# Designing a minibinder against a bacterial putative protease/amidase

The target was a bacterial protein annotated as a putative intracellular protease/amidase, and the sequence used may represent a single domain of it.

Target sequence: MKILFVLTSHDKLGDTGKKTGFWIEEFASPYYNLLDKGAEITLATPKGGAAPIDPSSDTPSASTEATERFKKDTVAQNKIKNTKVLSTINADEFDAVFYPGGHGPLWDLANDKNSIALIEQFNAQQKPIAFVCHAPAALKNVKGIDKRTPLVHGKKVTGFTNSEEAAVQLTEVVPFLVENMLIENGGMYSNEADWAAYAVQDGNLITGQNPASSELVAEKLLAALN

The site was built largely from loops, with contributions from short stretches of helix. It included aromatic residues such as Trp23, Phe160 and Trp195, polar ones such as Ser56, Ser61 and Gln169, and the positively charged Lys18.

The binder was a helical miniprotein of 86 residues.

Starting binder sequence: MTAEERDDESVRFIFAYLEAILPEDGDVSDPSALLGGGIFAFFTGLAALLSRAKSEEARERYRAAMREVSRKIQRYQRRYERRYLQ

Predicted structure:
């Protein structure tokens, strides 16, 4: 099975002067879950080349078994530094797509024409499309098969909650709130308690709430491919 | 050492690190150190412990730890506001 991972190319956390990017756990947990089951994984970003890591995800406070494995894995590290340019990706070559979060996707992937078109292609082919944490931001401007109605309209979805964003004190920094965006697009939004592992699936659409949900999203994605 | 004792040491480590960057006493630095993924990392670490907890007593300890992280951040922010903002 061939799985595409789409990561953010965006590294600036608004006007704060701090860096952002993708969250290591949200990449590493799904990456190894799928890799250990024989998946071939391709990494792409809007700009190609090095995908920016949120520096806070590379700290002892954020350490997990998957992130520690990632730090020692020279193959995975090289893939992250040498991502394919998203515009060169053909959805026909892949069985599914996964978007790890971190705050970066809010700034680039939400409005990236190549990402939007790619998600619409995977959806039209009824292939699994999976997102965790802030990565559902990439669905903001994605239409369903009718090319008018948001893809998430009438679908069970989750994503990083307004209360979780408030807890990390970034409500006023982010360009939009993921929970609000999903609801405004007509999604049937649900969530668990802050930081609880929670993922939902509606047809081919799989969404997870937060970093702790990463393994659940990977498990649902793997199950959808069997 | 039990798995629970190991997890409780992880909580103490998280709070020691948090105190190092957001000290309760002394000078108050610009709270922009709270922005970005730093706060996110503290909650992610505690959530991982909560997800592995095997007793309701342990789960309540980790939920209480999450609440205390939130209170500590709020206290630090209020100290900064009193000193530099009004």
């Amino acid at each position: 099975m061939k799985i595409l991972f789409v990561l953010t190319s965006h590294d600036k956390l608004g006007d704060t002067g701090k860096k952002t990017g993708f969250w290591i756990e949200e990449f590493a947990s799904p990456y190894y879950n799928l890799l250990d089951k024989g998946a071939e994984i391709t990494l792409a970003t809007p700009k190609g080349g090095a995908a920016p890591i949120d520096p806070s995800s590379d700290t002892p406070s954020a350490s997990t078994e998957a992130t520690e494995r990632f730090k020692k894995d020279t193959v995975a590290q090289n893939k992250i530094k040498n991502t394919k340019v998203l515009s060169t990706i053909n959805a026909d070559e892949f069985d599914a797509v996964f978007y790890p979060g971190g705050h970066g996707p809010l700034w680039d992937l939400a409005n990236d024409k190549n990402s939007i078109a790619l998600i619409e292609q995977f959806n039209a082919q009824q292939k699994p499309i999976a997102f965790v944490c802030h990565a559902p931001a990439a669905l903001k401007n994605v239409k369903g098969i009718d090319k008018r109605t948001p893809l998430v309209h009438g679908k069970k979805v989750t994503g990083f909650t307004n209360s979780e964003e408030a807890a990390v004190q970034l409500t006023e920094v982010v360009p939009f709130l993921v929970e609000n965006m999903l609801i405004e697009n007509g999604g049937m939004y649900s969530n668990e308690a802050d930081w609880a592992a929670y993922a939902v699936q509606d047809g081919n659409l799989i969404t997870g709430q937060n970093p702790a949900s990463s393994e659940l999203v990977a498990e649902k994605l793997l199950a959808a491919l069997n | 050492m039990t798995a629970e004792e190991r997890d409780d040491e992880s909580v103490r480590f998280i709070f020691a690190y948090l105190e190092a960057i957001l000290p309760e006493d002394g000078d108050v630095s610009d709270p922009s150190a709270l922005l970005g993924g730093g706060i996110f990392a503290f909650f992610t670490g505690l959530a991982a412990l909560l997800s592995r907890a095997k007793s309701e007593e342990a789960r309540e300890r980790y939920r209480a730890a999450m609440r205390e992280v939130s209170r500590k951040i709020q206290r630090y922010q209020r100290r900064y506001e009193r000193r530099y903002l009004q």

Every structure and outcome here came from computer prediction, and none was measured in an experiment. Each design was made from, and compared with, the best one so far, called the reference. The starting binder, the first reference, could not be placed on the target with confidence.

## Binder helices 1, 2 and 3

The first design put methionine in place of both Phe13, in helix 1, and Ile39, in helix 3. Neither old residue had contacts that could be trusted. It scored below the reference. Its placement was also uncertain, so the structure offered no explanation.

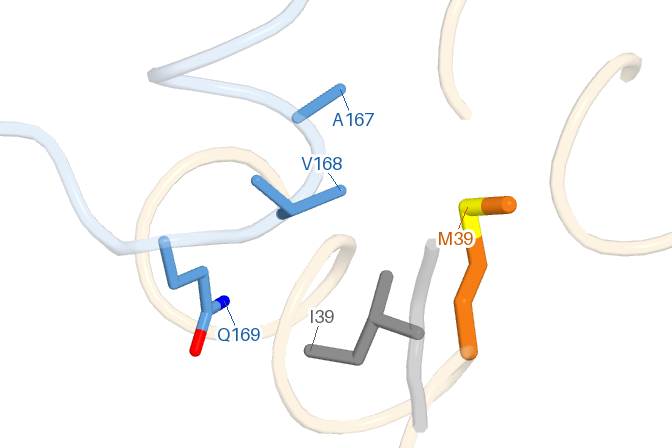
Methionine in place of Ile39 near the target's Ala167, Val168 and Gln169, with the old side chain gray, the new one orange and target residues blue. Only one of the repeated predictions is pictured each time, with dashes for its possible hydrogen bonds; a bond that most other predictions lack is treated as absent in the text.

Next came histidine in place of Phe40 and valine in place of Phe43, both in helix 3 and without known partners at that stage. This design came out behind in the prediction and still lacked a reliable binding mode. Giving up hydrophobic surface may have been the cost.

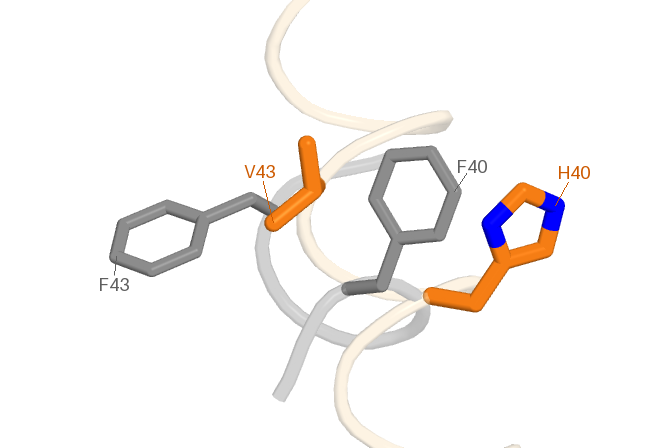
Histidine in place of Phe40 and valine in place of Phe43, with the two binders superimposed and no target residue close enough to draw.

Tryptophan in place of Phe13 was then paired with glutamate in place of Ala33, in helix 2, again with no established contacts to lose. The design scored about level with the reference. The larger ring and added charge left the placement unresolved, and the starting binder was kept.

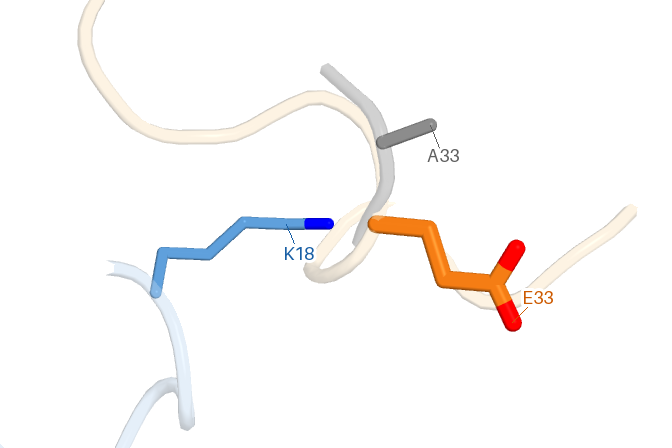
Glutamate in place of Ala33, near the target's Lys18.

Another design had tyrosine in place of Phe13 and alanine in place of Ser32, a helix 2 residue that likewise had no defined partner. It scored far above the reference, and both mutations were carried forward. The binder now had a credible position, with Ala32 lightly touching the target's Thr16, Lys18, Gln169, Leu170 and Val173. Tyr13 made no consistent target contact. Alanine favors helices and may have suited this partly hydrophobic patch, but the two mutations were never tested separately.

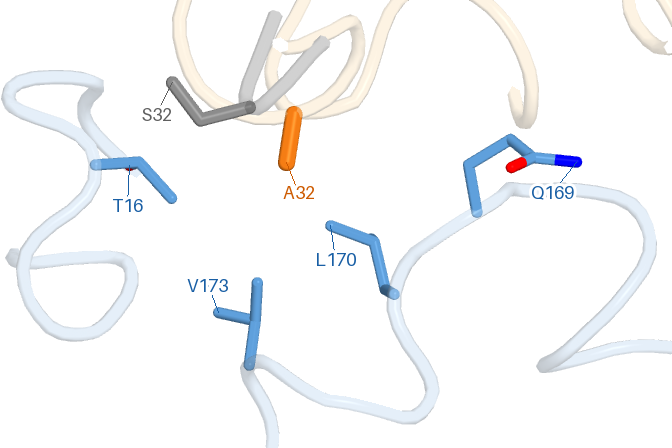
Alanine in place of Ser32, with the binders superimposed, beside the target's Thr16, Gln169, Leu170 and Val173.

## The side facing the target's Lys18, Ser56 and Trp195

The binder's Leu34, in helix 2, made a backbone hydrogen bond to the target's Lys18, while Ala47, in helix 3, grazed the target's Trp195. With phenylalanine in place of Leu34 and leucine in place of Ala47, the design came out far behind in the prediction. The binder could no longer be placed confidently. Both side chains had grown, so crowding at either position was plausible.

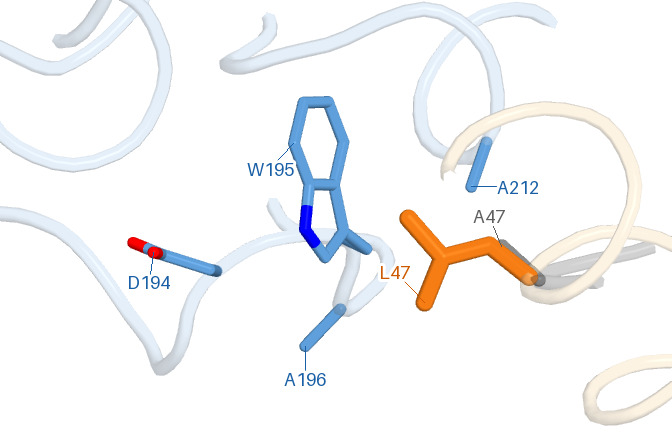
Leucine in place of Ala47, overlaid on the reference pose, near the target's Asp194, Trp195, Ala196 and Ala212.

Glutamine in place of Leu35 was combined with tyrosine in place of Phe43. Leu35, in helix 2, had brushed the target's Lys18 and Ser56, and Phe43 had rested against its Ala167 and Trp195. The pair scored far below the reference, and the binding mode became uncertain. Each mutation added a polar group that may have been costly to bury, though neither could be blamed alone.

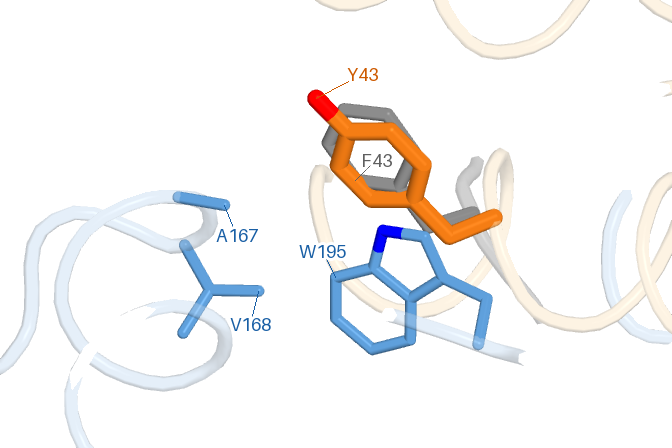
Tyrosine in place of Phe43, beside the target's Ala167, Val168 and Trp195.

The following design had tyrosine in place of Gly36 and serine in place of Gly38. Gly36, in the loop before helix 3, had lain just within reach of the target's Leu13, Lys18 and Leu170. Gly38, early in that helix, had made a backbone hydrogen bond to the target's Ser56. The design came out far behind, with no dependable placement. Glycine permits tight turns and close approach, which a bulky tyrosine could have prevented, although serine's share was unknown.

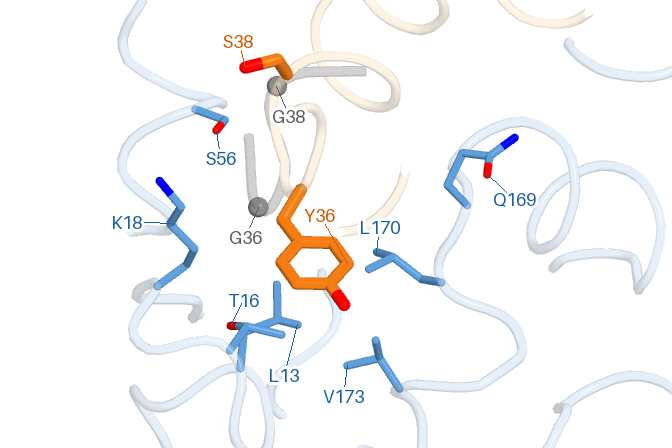
Tyrosine in place of Gly36 and serine in place of Gly38, among target residues including Leu13, Lys18, Ser56 and Leu170.

Aspartate in place of Gly38 was tested alone, at the same backbone link to the target's Ser56. It came out ahead in the prediction and joined the reference. Asp38 kept the backbone bond and added hydrogen bonding to that serine, while the binder's Thr44 settled against the target's Trp195. A short carboxylate accepts hydrogen bonds well and is often favorable near the start of a helix, which may explain the gain. Position 38 evidently had room for a side chain, making Tyr36 the likelier problem in the previous design.

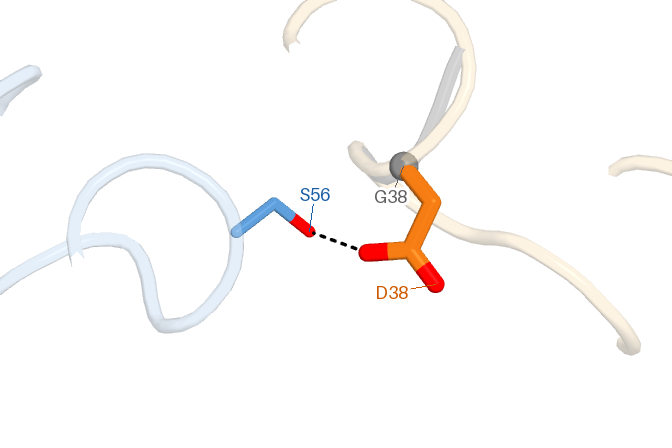
Aspartate in place of Gly38, next to the target's Ser56.

Valine in place of Ala33 enlarged a residue that had only skimmed the target's Thr16 and Lys18. The result was roughly even with the reference, so alanine stayed. Val33 did pack against Thr16, suggesting that this edge of the site accepted extra bulk without rewarding it.

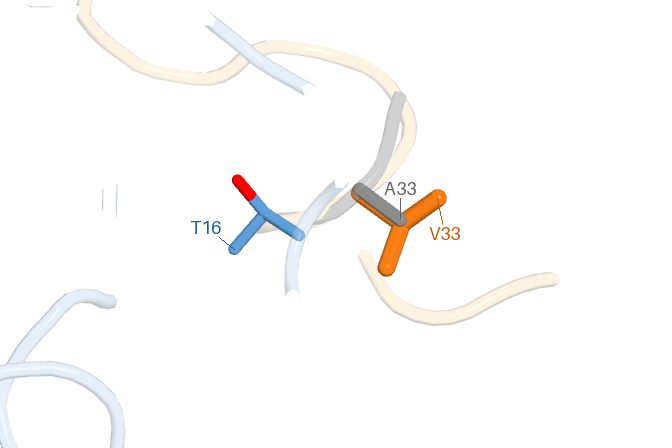
Valine in place of Ala33, next to the target's Thr16.

## Helix 3 and its neighbors

The binder's Ala41 sat against the target's Trp23 and Ser56. Valine in place of this alanine, with no other mutation, scored far below the reference. Confidence in the placement was lost. The same substitution had been tolerated at position 33, but here the space probably fitted little more than a methyl group.

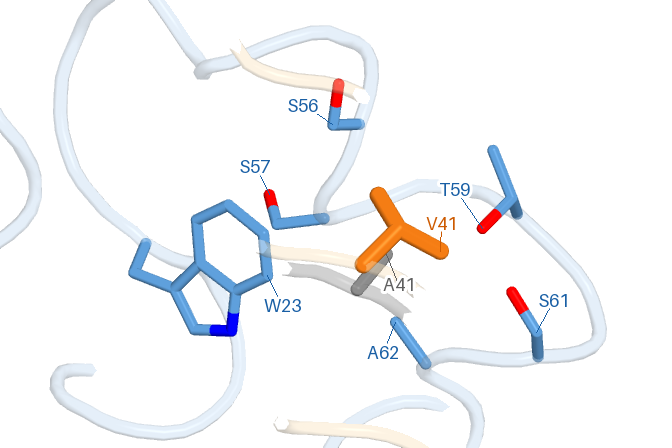
Valine in place of Ala41, surrounded by the target's Trp23, Ser56, Ser57, Thr59, Ser61 and Ala62.

Glutamine in place of Phe42 removed a ring that had lain against the target's Ser61. This design came out far behind in the prediction. Gln42 formed a hydrogen bond to Ser61, Asp38 gained a salt bridge to the target's Lys18, and Tyr13 reached its Pro60 and Ser61. However, Ile39 lost its packing on the target's Gln169, and Thr44 its packing on Trp195. The ring may have held helix 3 in position, a role the new polar contacts did not replace.

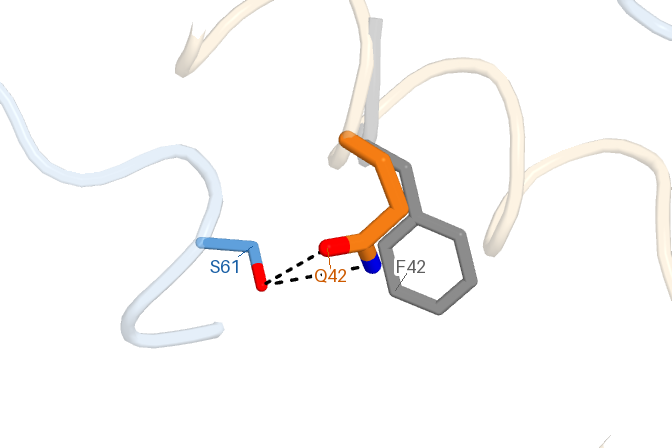
Glutamine in place of Phe42, beside the target's Ser61.

Lysine in place of Ala32 then accompanied glutamate in place of Ile39. Ala32 had made light contacts around the target's Gln169 and Leu170, and Ile39 had packed against its Val168 and Gln169. The design scored below the reference. Lys32 leaned on Gln169, and Glu39 hydrogen-bonded to it while staying against Val168. The binder's Tyr13, Ile14 and Phe40 gained contacts, but the backbone bonds to the target's Lys18 and Ser56 disappeared, as did Phe43's packing on its Ala167. One or both charged residues may have shifted the binder.

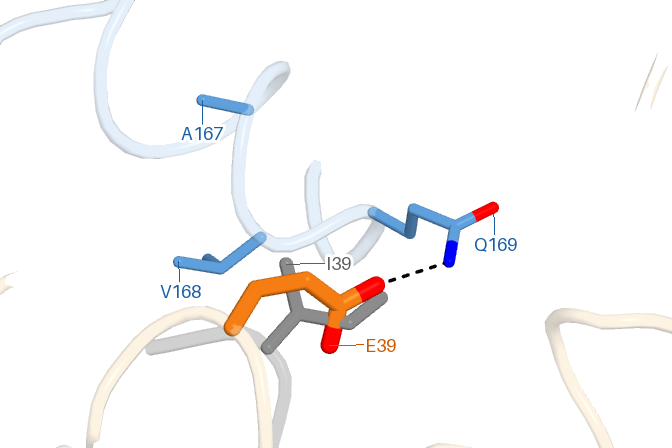
Glutamate in place of Ile39, near the target's Ala167, Val168 and Gln169.

## Around the target's Pro60, Ser61 and Ala212

Isoleucine in place of Ser10, in helix 1, came with arginine in place of Ser51, in helix 3. Neither serine had touched the target consistently. The design scored above the reference, and both mutations were kept. Ile10 grazed the target's Pro60 and Ser61, and Arg51 packed against its Ala212. The binder's Tyr13, Ile14 and Phe40 also gained packing on the target's Pro60, Ser61 and Cys133, respectively. Those same gains had appeared in the previous design, so the benefit may have come from widening the interface while preserving its existing contacts.

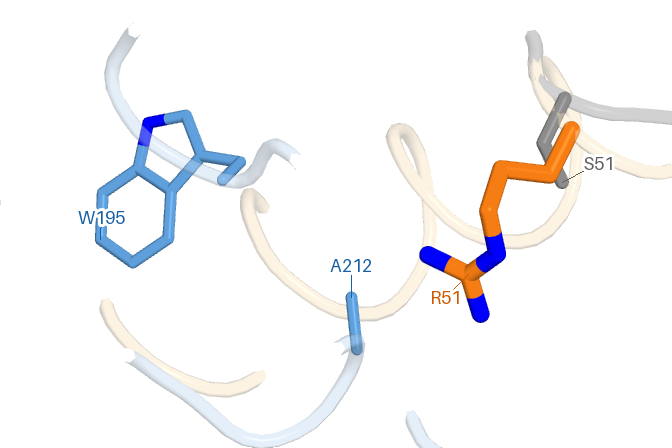
Arginine in place of Ser51, near the target's Trp195 and Ala212.

Valine in place of Tyr13 was tested with isoleucine in place of Ala47. Tyr13 now rested on the target's Pro60, and Ala47 still just reached its Trp195. The design came out far behind, and its position on the target became unreliable. Losing the ring against proline could have mattered. So could crowding at position 47, since both designs that enlarged it lost their placement, though each carried a second mutation.

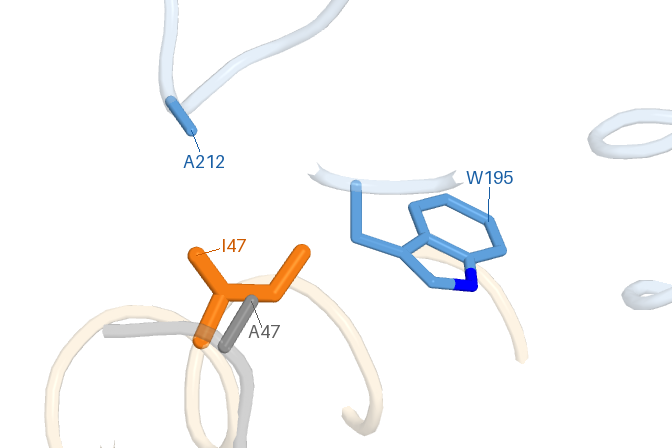
Isoleucine in place of Ala47, overlaid on the reference pose, near the target's Trp195 and Ala212.

In helix 3, alanine in place of Gly37 was joined by tyrosine in place of Gly45. Gly37 had lightly touched the target's Leu13, Trp23 and Ser56, and Gly45 its Ser61. This design scored below the reference. Ala37 packed against Trp23 and Tyr45 against Ser61, and Ile10 and Ala47 made firmer contact. Yet Tyr13 left the target's Pro60, and Ala41 lost its packing on Ser56. The added bulk may have nudged the helix out of its close fit.

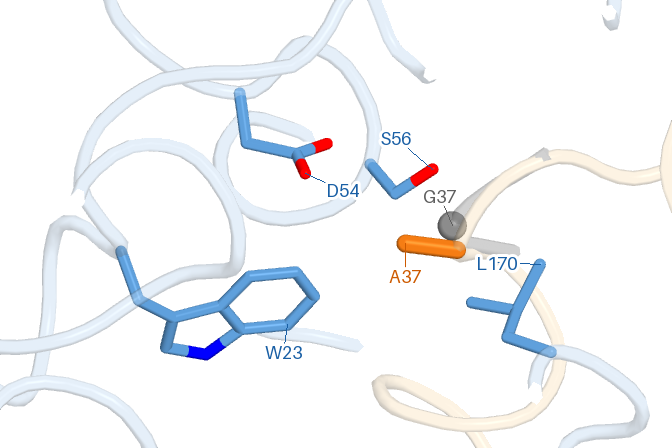
Alanine in place of Gly37, near the target's Trp23, Asp54, Ser56 and Leu170.

## The whole interface

The best design carried Ile10, Tyr13, Ala32, Asp38 and Arg51. It scored far above the starting binder and had a confidently predicted interface, although whether it really binds remained unknown.

Final binder sequence: MTAEERDDEIVRYIFAYLEAILPEDGDVSDPAALLGGDIFAFFTGLAALLRRAKSEEARERYRAAMREVSRKIQRYQRRYERRYLQ

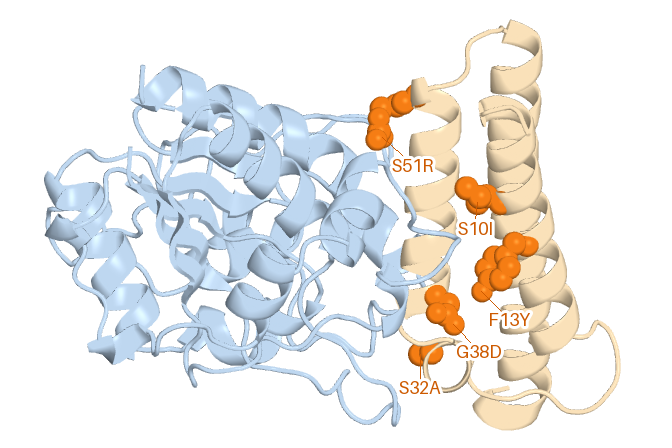
The final complex, with the target pale blue, the binder pale orange and the side chains that differ from the start shown as orange spheres.

The predictions favored a largely hydrophobic helix 3 at the center of the interface. The binder's Phe40 lay among the target's Trp23, His103, Cys133, Phe160, Val168, Trp195 and Pro211. Beside it, the preferred residues were an aliphatic Ile39 against the target's Val168 and Gln169, a small Ala41 against Trp23, and aromatic rings at 42 and 43 against Ser61 and Trp195, respectively. Thr44 and Met66 added packing on the target's Trp195, and Ile73 and Gln77 of helix 4 met its Gln169.

Around this core, the predictions favored aspartate at 38 for hydrogen bonding to the target's Ser56, along with the backbone bond from Leu34 to its Lys18. They also favored two pairs whose members were never separated: Tyr13 with Ala32, and Ile10 with Arg51.

The clearest things to avoid were extra bulk at binder position 41 and a polar replacement for Phe42. Paired mutations also argued, less firmly, against enlarging positions 36, 37, 45 and 47, or placing charges at 32 and 39. New contacts did not pay off in the prediction when they came at the expense of those already holding the binder in place.